# Swapping side chains on a minibinder for an actinomycete recombinase

The target is a recombinase family protein from Actinomycetes.

Target sequence: MARTAILYARSNRRENVDRQVRELEEWCDRAGVVPVSTVAEVAIGVRASRRCKQVLMDAAAGLADLVLIRDVSRLSEDPAQLEQIIGEHRSRLAISREDRHH

Starting binder: MSKEEFKEELADLVYDLMLGIVDAYAEGDITKKQAVKILKNIAKKAIKLGILSKKEAKEFLKFQEEEAPEVIKEVLEELEEEE

Every structure and change in binding described here is a computed prediction, not a measurement.

## Variant 1

Does L19Y + E67M affect how the binder holds the target?

Prediction: It seems to, and binding weakens. Binder Leu19, in helix 1, rests against target His101, while Glu67 in helix 3 has no steady partner. Tyrosine may be too bulky, but the variant has no reliable pose to inspect. The starting design remains the reference, the best so far, on which each variant is built.

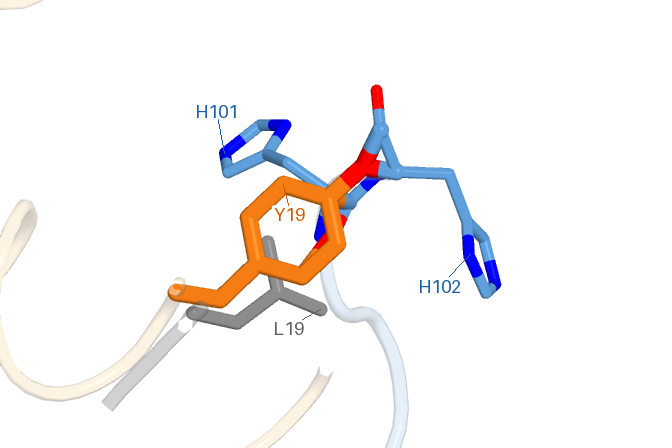
L19Y near target His101 and His102, with the old side chain gray, the new one orange and target residues blue. Each close-up shows one of several predicted models, with close polar atoms joined by dashes; the text follows the consensus of the predictions, so the two can differ.

## Variant 2

What is the expected effect of L19F + E27W + G28H?

Prediction: Diminished binding. Binder Glu27, in helix 1, forms salt bridges with target Arg70 and Arg97, which tryptophan cannot replace. The other swaps enlarge position 19 and a loop glycine that grazes target Arg13 and Asn16. No dependable complex emerges.

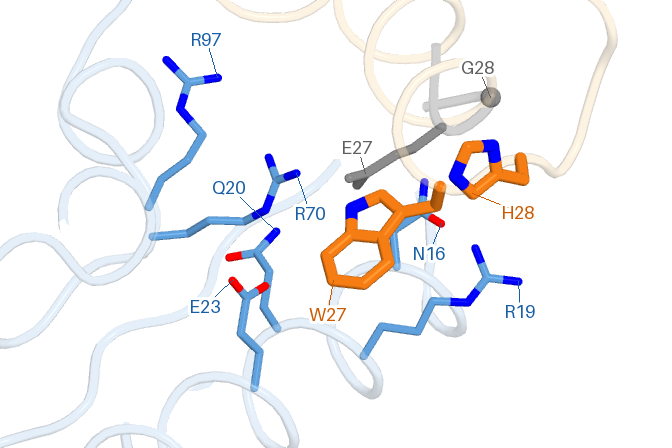
E27W and G28H with target Asn16, Arg70 and Arg97.

## Variant 3

Should we worry about L10I + I42M?

Prediction: Yes, binding worsens. Binder Leu10 in helix 1 lies against target Glu83, and Ile42 in helix 2 against target Pro79. Both stay hydrophobic, so shape may matter, though the variant's placement is too uncertain to tell.

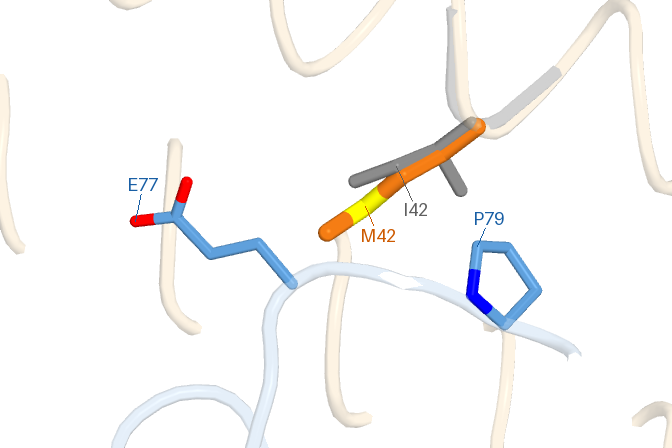
I42M laid onto the reference pose, beside target Glu77 and Pro79.

## Variant 4

Consider E9W + E27K + D29H. Does it raise, lower or preserve binding?

Prediction: It lowers it, leaving no trustworthy pose. Three binder acids disappear: Glu9 in helix 1, paired with target Arg90; Glu27, paired with target Arg70 and Arg97; and loop residue Asp29, paired with target Arg74. These arginines probably favor negative partners, and lysine would be repelled.

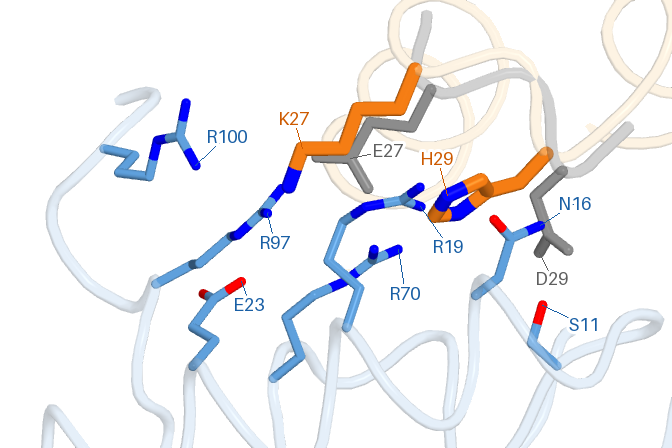
D29H and E27K laid onto the reference pose, with target Ser11, Asn16, Arg70 and Arg97.

## Variant 5

Does D16N + F63S make the binder stickier?

Prediction: Yes, far stickier. Binder Asp16, in helix 1, only brushes target Val72 and His102. The neutral Asn16 nestles against target Asp71 and Val72 and hydrogen-bonds to the backbone of Val72 and Arg97. In binder helix 3, Phe63 has no steady contact, whereas Ser63 hydrogen-bonds to target His101.

The new polar contacts may outweigh the packing that binder Leu10 and Leu13 lose, though neither swap can take sole credit. This becomes the reference.

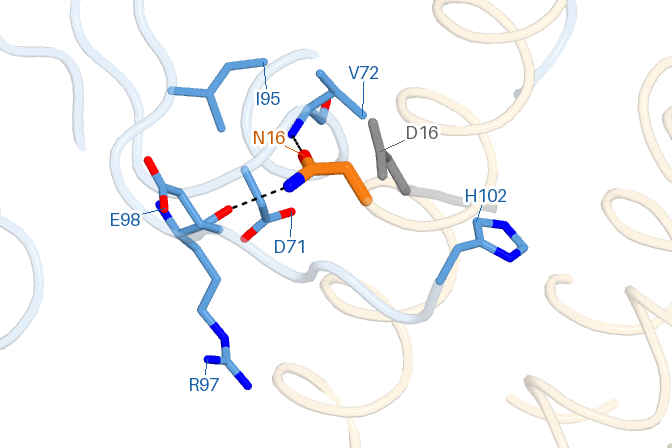
D16N among target Asp71, Val72 and Arg97.

## Variant 6

Will L17Y + N41E let the binder engage more strongly?

Prediction: Yes, more strongly. Binder Leu17, in helix 1, sits against target Val72, Ser73 and Leu82. Tyrosine keeps those contacts, reaches Pro79 and hydrogen-bonds to the Glu77 backbone, so a ring with a polar tip appears to suit this patch. In helix 2, binder Glu41 also meets target Pro79, where Asn41 had no lasting contact. Both swaps join the reference.

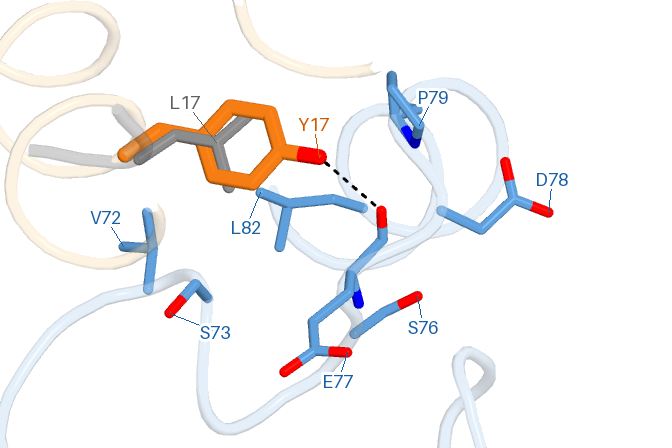
L17Y with target Val72, Ser73, Glu77, Pro79 and Leu82.

## Variant 7

Does L13A + E27P + I38V affect binding?

Prediction: It seems to, and binding weakens sharply, with no settled pose. The swaps shorten binder Leu13, which leans on target Arg90, and Ile38, which skims target Glu77 and Pro79. Proline removes the charge that pairs binder Glu27 with target Arg70, and may distort helix 1.

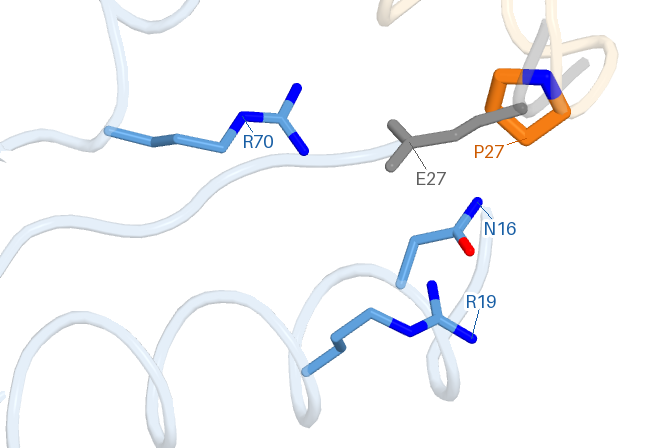
E27P laid onto the reference pose, near target Asn16 and Arg70.

## Variant 8

What should we expect from L19A + K45F?

Prediction: Greatly diminished binding. Binder Ala19 still touches target Arg97, as Leu19 does in the reference. In helix 2, however, binder Lys45 forms a salt bridge with target Glu83, while Phe45 finds no stable partner. The lost charge pair is the likelier cause.

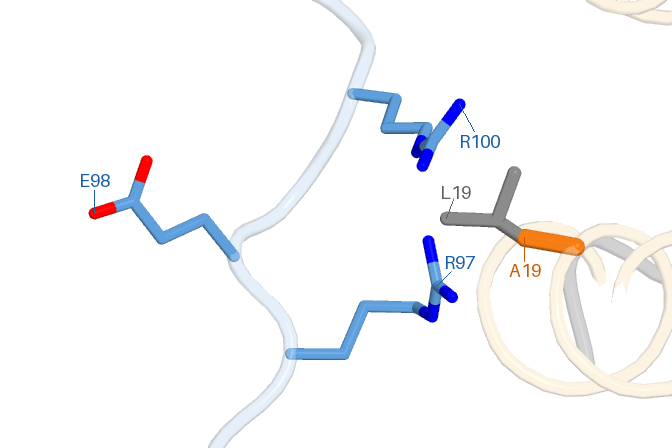
L19A near target Arg97, Glu98 and Arg100.

## Variant 9

Is L13M + Y15S + K45S cause for concern?

Prediction: Yes, binding gets much worse. Binder Lys45 again gives up the charge facing target Glu83. In helix 1, Tyr15 loses the ring that lies on target His101, and Leu13 becomes more flexible beside target Arg90. The complex is too uncertain to separate these effects.

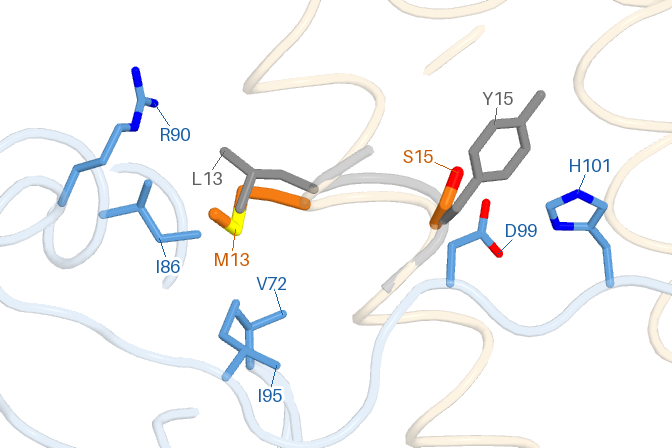
L13M and Y15S with target Ile86, Arg90 and His101.

## Variant 10

Take N16D + L19A + A24S. Does binding rise, fall or hold?

Prediction: It rises. In helix 1, binder Ala24 hardly reaches target Arg74, but serine's hydroxyl hydrogen-bonds to both Arg74 and Glu77. Binder Ala19 touches target His101, where Leu19 touched Arg97. Binder Asp16 keeps asparagine's bond to the target Val72 backbone, despite bringing a like charge near Asp71.

Binder Tyr17 now bonds to the backbone of target Ser76 and Asp78 instead of Glu77, and binder Gly20 gains a backbone bond to target Ser73. This richer network plausibly explains the gain, and all three swaps enter the reference. Alanine at 19 is thus not always harmful, strengthening the suspicion against K45F.

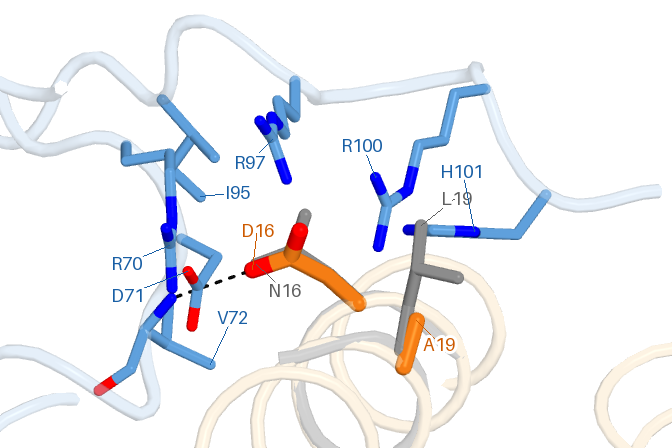
N16D and L19A with target Asp71, Val72, Arg97 and His101.

## Variant 11

Is the binder stickier with Y17L + E27N?

Prediction: No, far less sticky, and its position is unresolved. Leucine lacks the hydroxyl with which binder Tyr17 bonds to the backbone of target Ser76 and Asp78. Asparagine lacks the charge that binder Glu27 offers target Arg70. Either loss could matter.

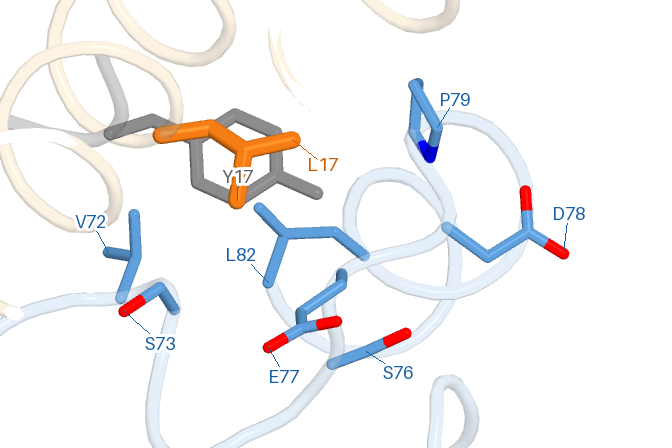
Y17L with target Ser76, Asp78, Pro79 and Leu82.

## Variant 12

Will Y15F + A19F + D29E strengthen the binder's grip?

Prediction: No, it loosens greatly, without a credible pose. Binder Tyr15, against target His101 and His102, loses its hydroxyl, and position 19 gains a ring beside His101. Binder Asp29 hydrogen-bonds to target Ser11 and Asn12 and pairs with Arg74. Glutamate keeps the charge but may be too long for that arrangement.

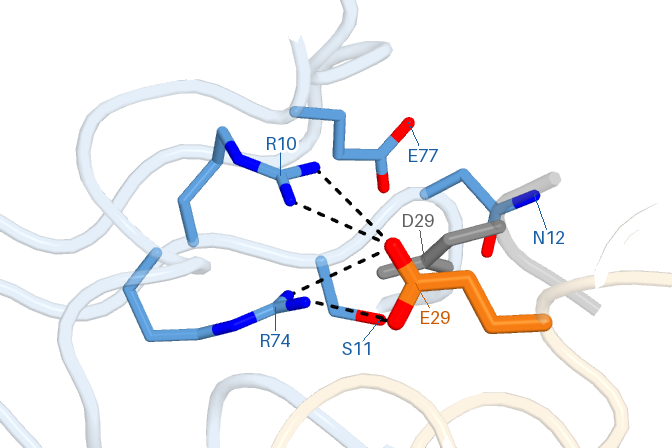
D29E near target Ser11, Asn12 and Arg74.

## Variant 13

Does G20Q + I21V change binding?

Prediction: Apparently so, and it weakens markedly. Binder Gly20 brings the helix 1 backbone within bonding distance of target Ser73, perhaps leaving no room for glutamine. Valine trims binder Ile21, which covers target Ser73 and Glu77. No reliable structure is available to confirm either idea.

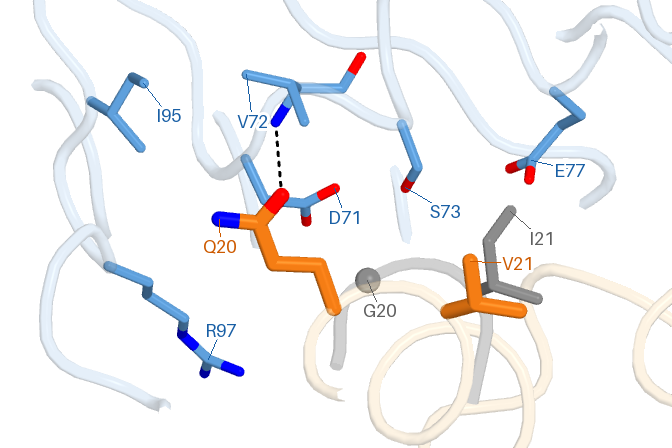
G20Q and I21V near target Val72, Ser73 and Glu77.

## Variant 14

What effect is expected from D16E + A19Y?

Prediction: Much diminished binding, with no clear docking position. Lengthening binder Asp16 could disturb its bond to the target Val72 backbone. Another aromatic residue at binder position 19 suggests crowding near target His101, although no variant tests such a ring alone.

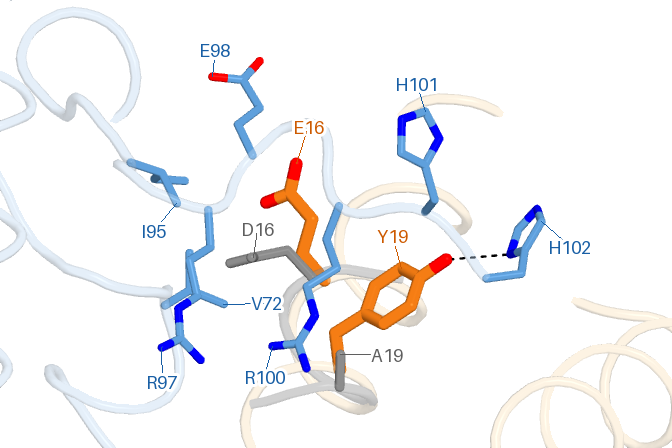
D16E and A19Y with target Val72, Arg97 and His101.

## Variant 15

Should D16E + D29S worry us?

Prediction: Yes, binding worsens severely. Binder position 16 is again lengthened beside target Asp71 and Val72. At binder position 29, serine can hydrogen-bond but cannot form the salt bridge with target Arg74. The pose is doubtful, and both swaps remain suspects.

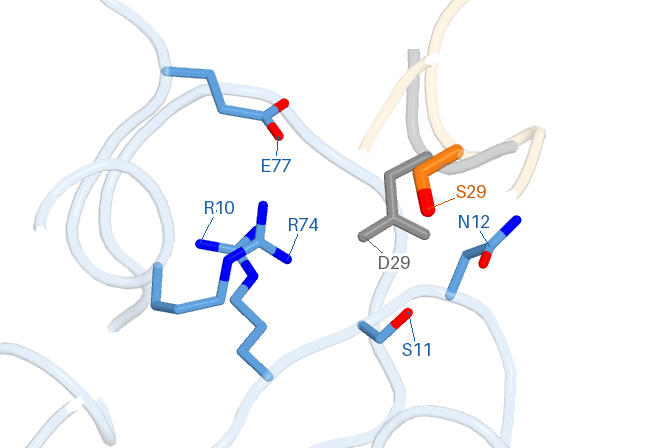
D29S near target Ser11, Asn12 and Arg74.

## Variant 16

Consider D29H + E41K. Is binding raised, lowered or preserved?

Prediction: Lowered substantially, with no convincing complex. Histidine replaces binder Asp29's compact acid with a ring beside target Ser11, Asn12 and Arg74. Lysine reverses the charge of binder Glu41, against target Pro79. The results so far suggest that position 29 needs both aspartate's size and its charge.

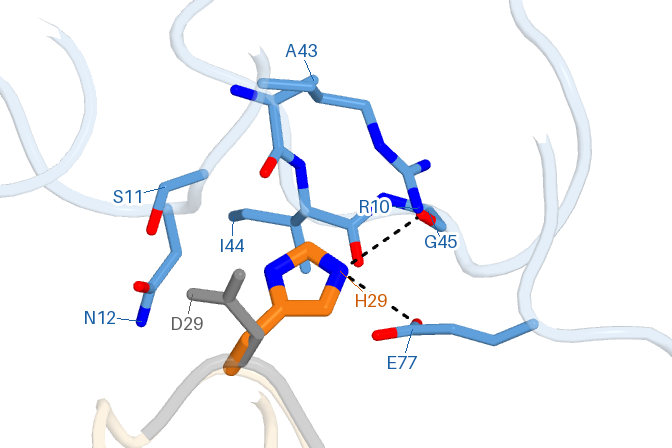
D29H with target Arg10, Ser11 and Asn12.

## Variant 17

Does E9Q + I30M give a stickier binder?

Prediction: No, a much less sticky one. Binder Glu9's salt bridge with target Arg90 dwindles to a glancing contact with glutamine. In the loop, binder Met30 presses on target Glu77, which Ile30 only grazes, but binder Ile21 loses that contact and Gly20 loses its bond to target Ser73. The losses seem to outweigh the added packing and two new hydrogen bonds.

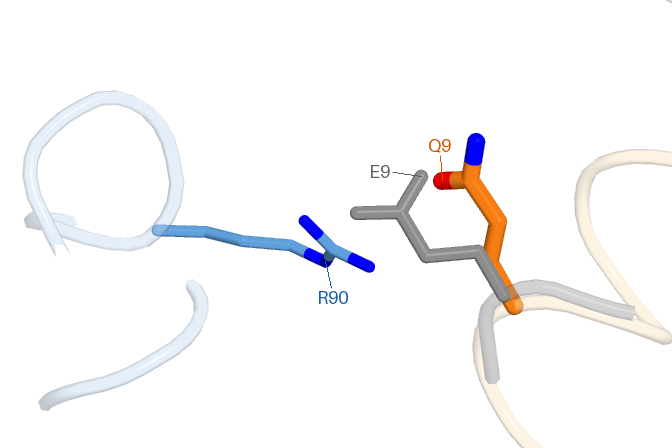
E9Q beside target Arg90.

## Variant 18

Will D16W + G20T let the binder engage more strongly?

Prediction: No, far less strongly. Tryptophan adds bulk where binder Asp16 meets target Asp71 and Val72, and threonine adds a branched side chain where binder Gly20 meets target Ser73. Crowding is plausible, but no firm pose shows it.

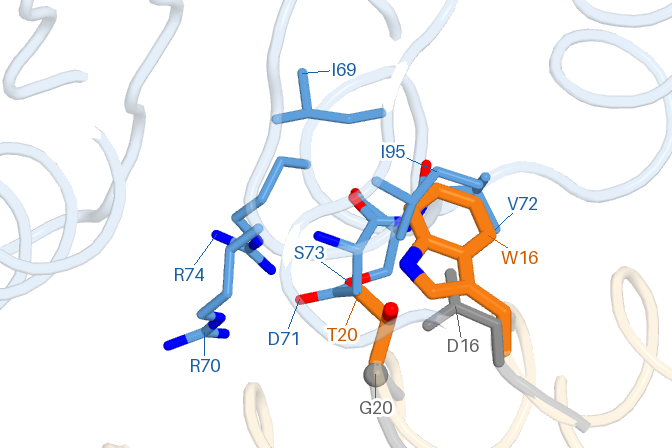
D16W and G20T laid onto the reference pose, with target Asp71, Val72 and Ser73.

## What this target wants

Variant 10 is the best design, with a confidently modelled interface and far better predicted binding than the start. It carries L17Y + L19A + A24S + N41E + F63S, with position 16 back to aspartate. Ser63 no longer has a steady target contact, so its role is unclear.

Final binder: MSKEEFKEELADLVYDYMAGIVDSYAEGDITKKQAVKILKEIAKKAIKLGILSKKEAKEFLKSQEEEAPEVIKEVLEELEEEE

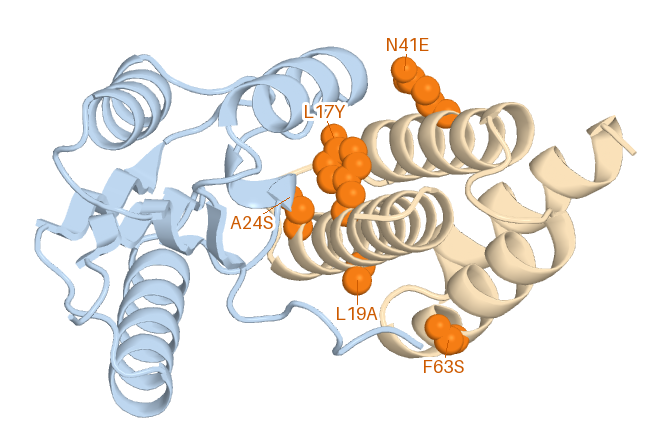
The final complex, with the target pale blue, the binder pale orange and side chains that differ from the start as orange spheres.

The predictions favor a binder whose first helix lies close to the target. They favor aspartate or asparagine at binder position 16 for the target's Val72 backbone, and tyrosine at 17 for both packing and hydrogen bonds along target residues 72 to 82. Small residues suit the binder positions nearby: alanine at 19, glycine at 20 and serine at 24, which links target Arg74 and Glu77.

Charge pairs surround this center. Binder Glu9, Asp23, Glu27 and Asp29 meet target Arg90, Arg97, Arg70 and Arg74 respectively, while binder Lys45 meets target Glu83. Binder Tyr15 covers target His101 and His102, and helix 2 rests on target Pro79.

The predictions disfavor removing the charges at binder positions 9, 27, 29 and 45, lengthening either aspartate at 16 or 29, placing rings at 19 and enlarging Gly20. Since every variant combines swaps, these preferences are inferred from patterns rather than from isolated tests.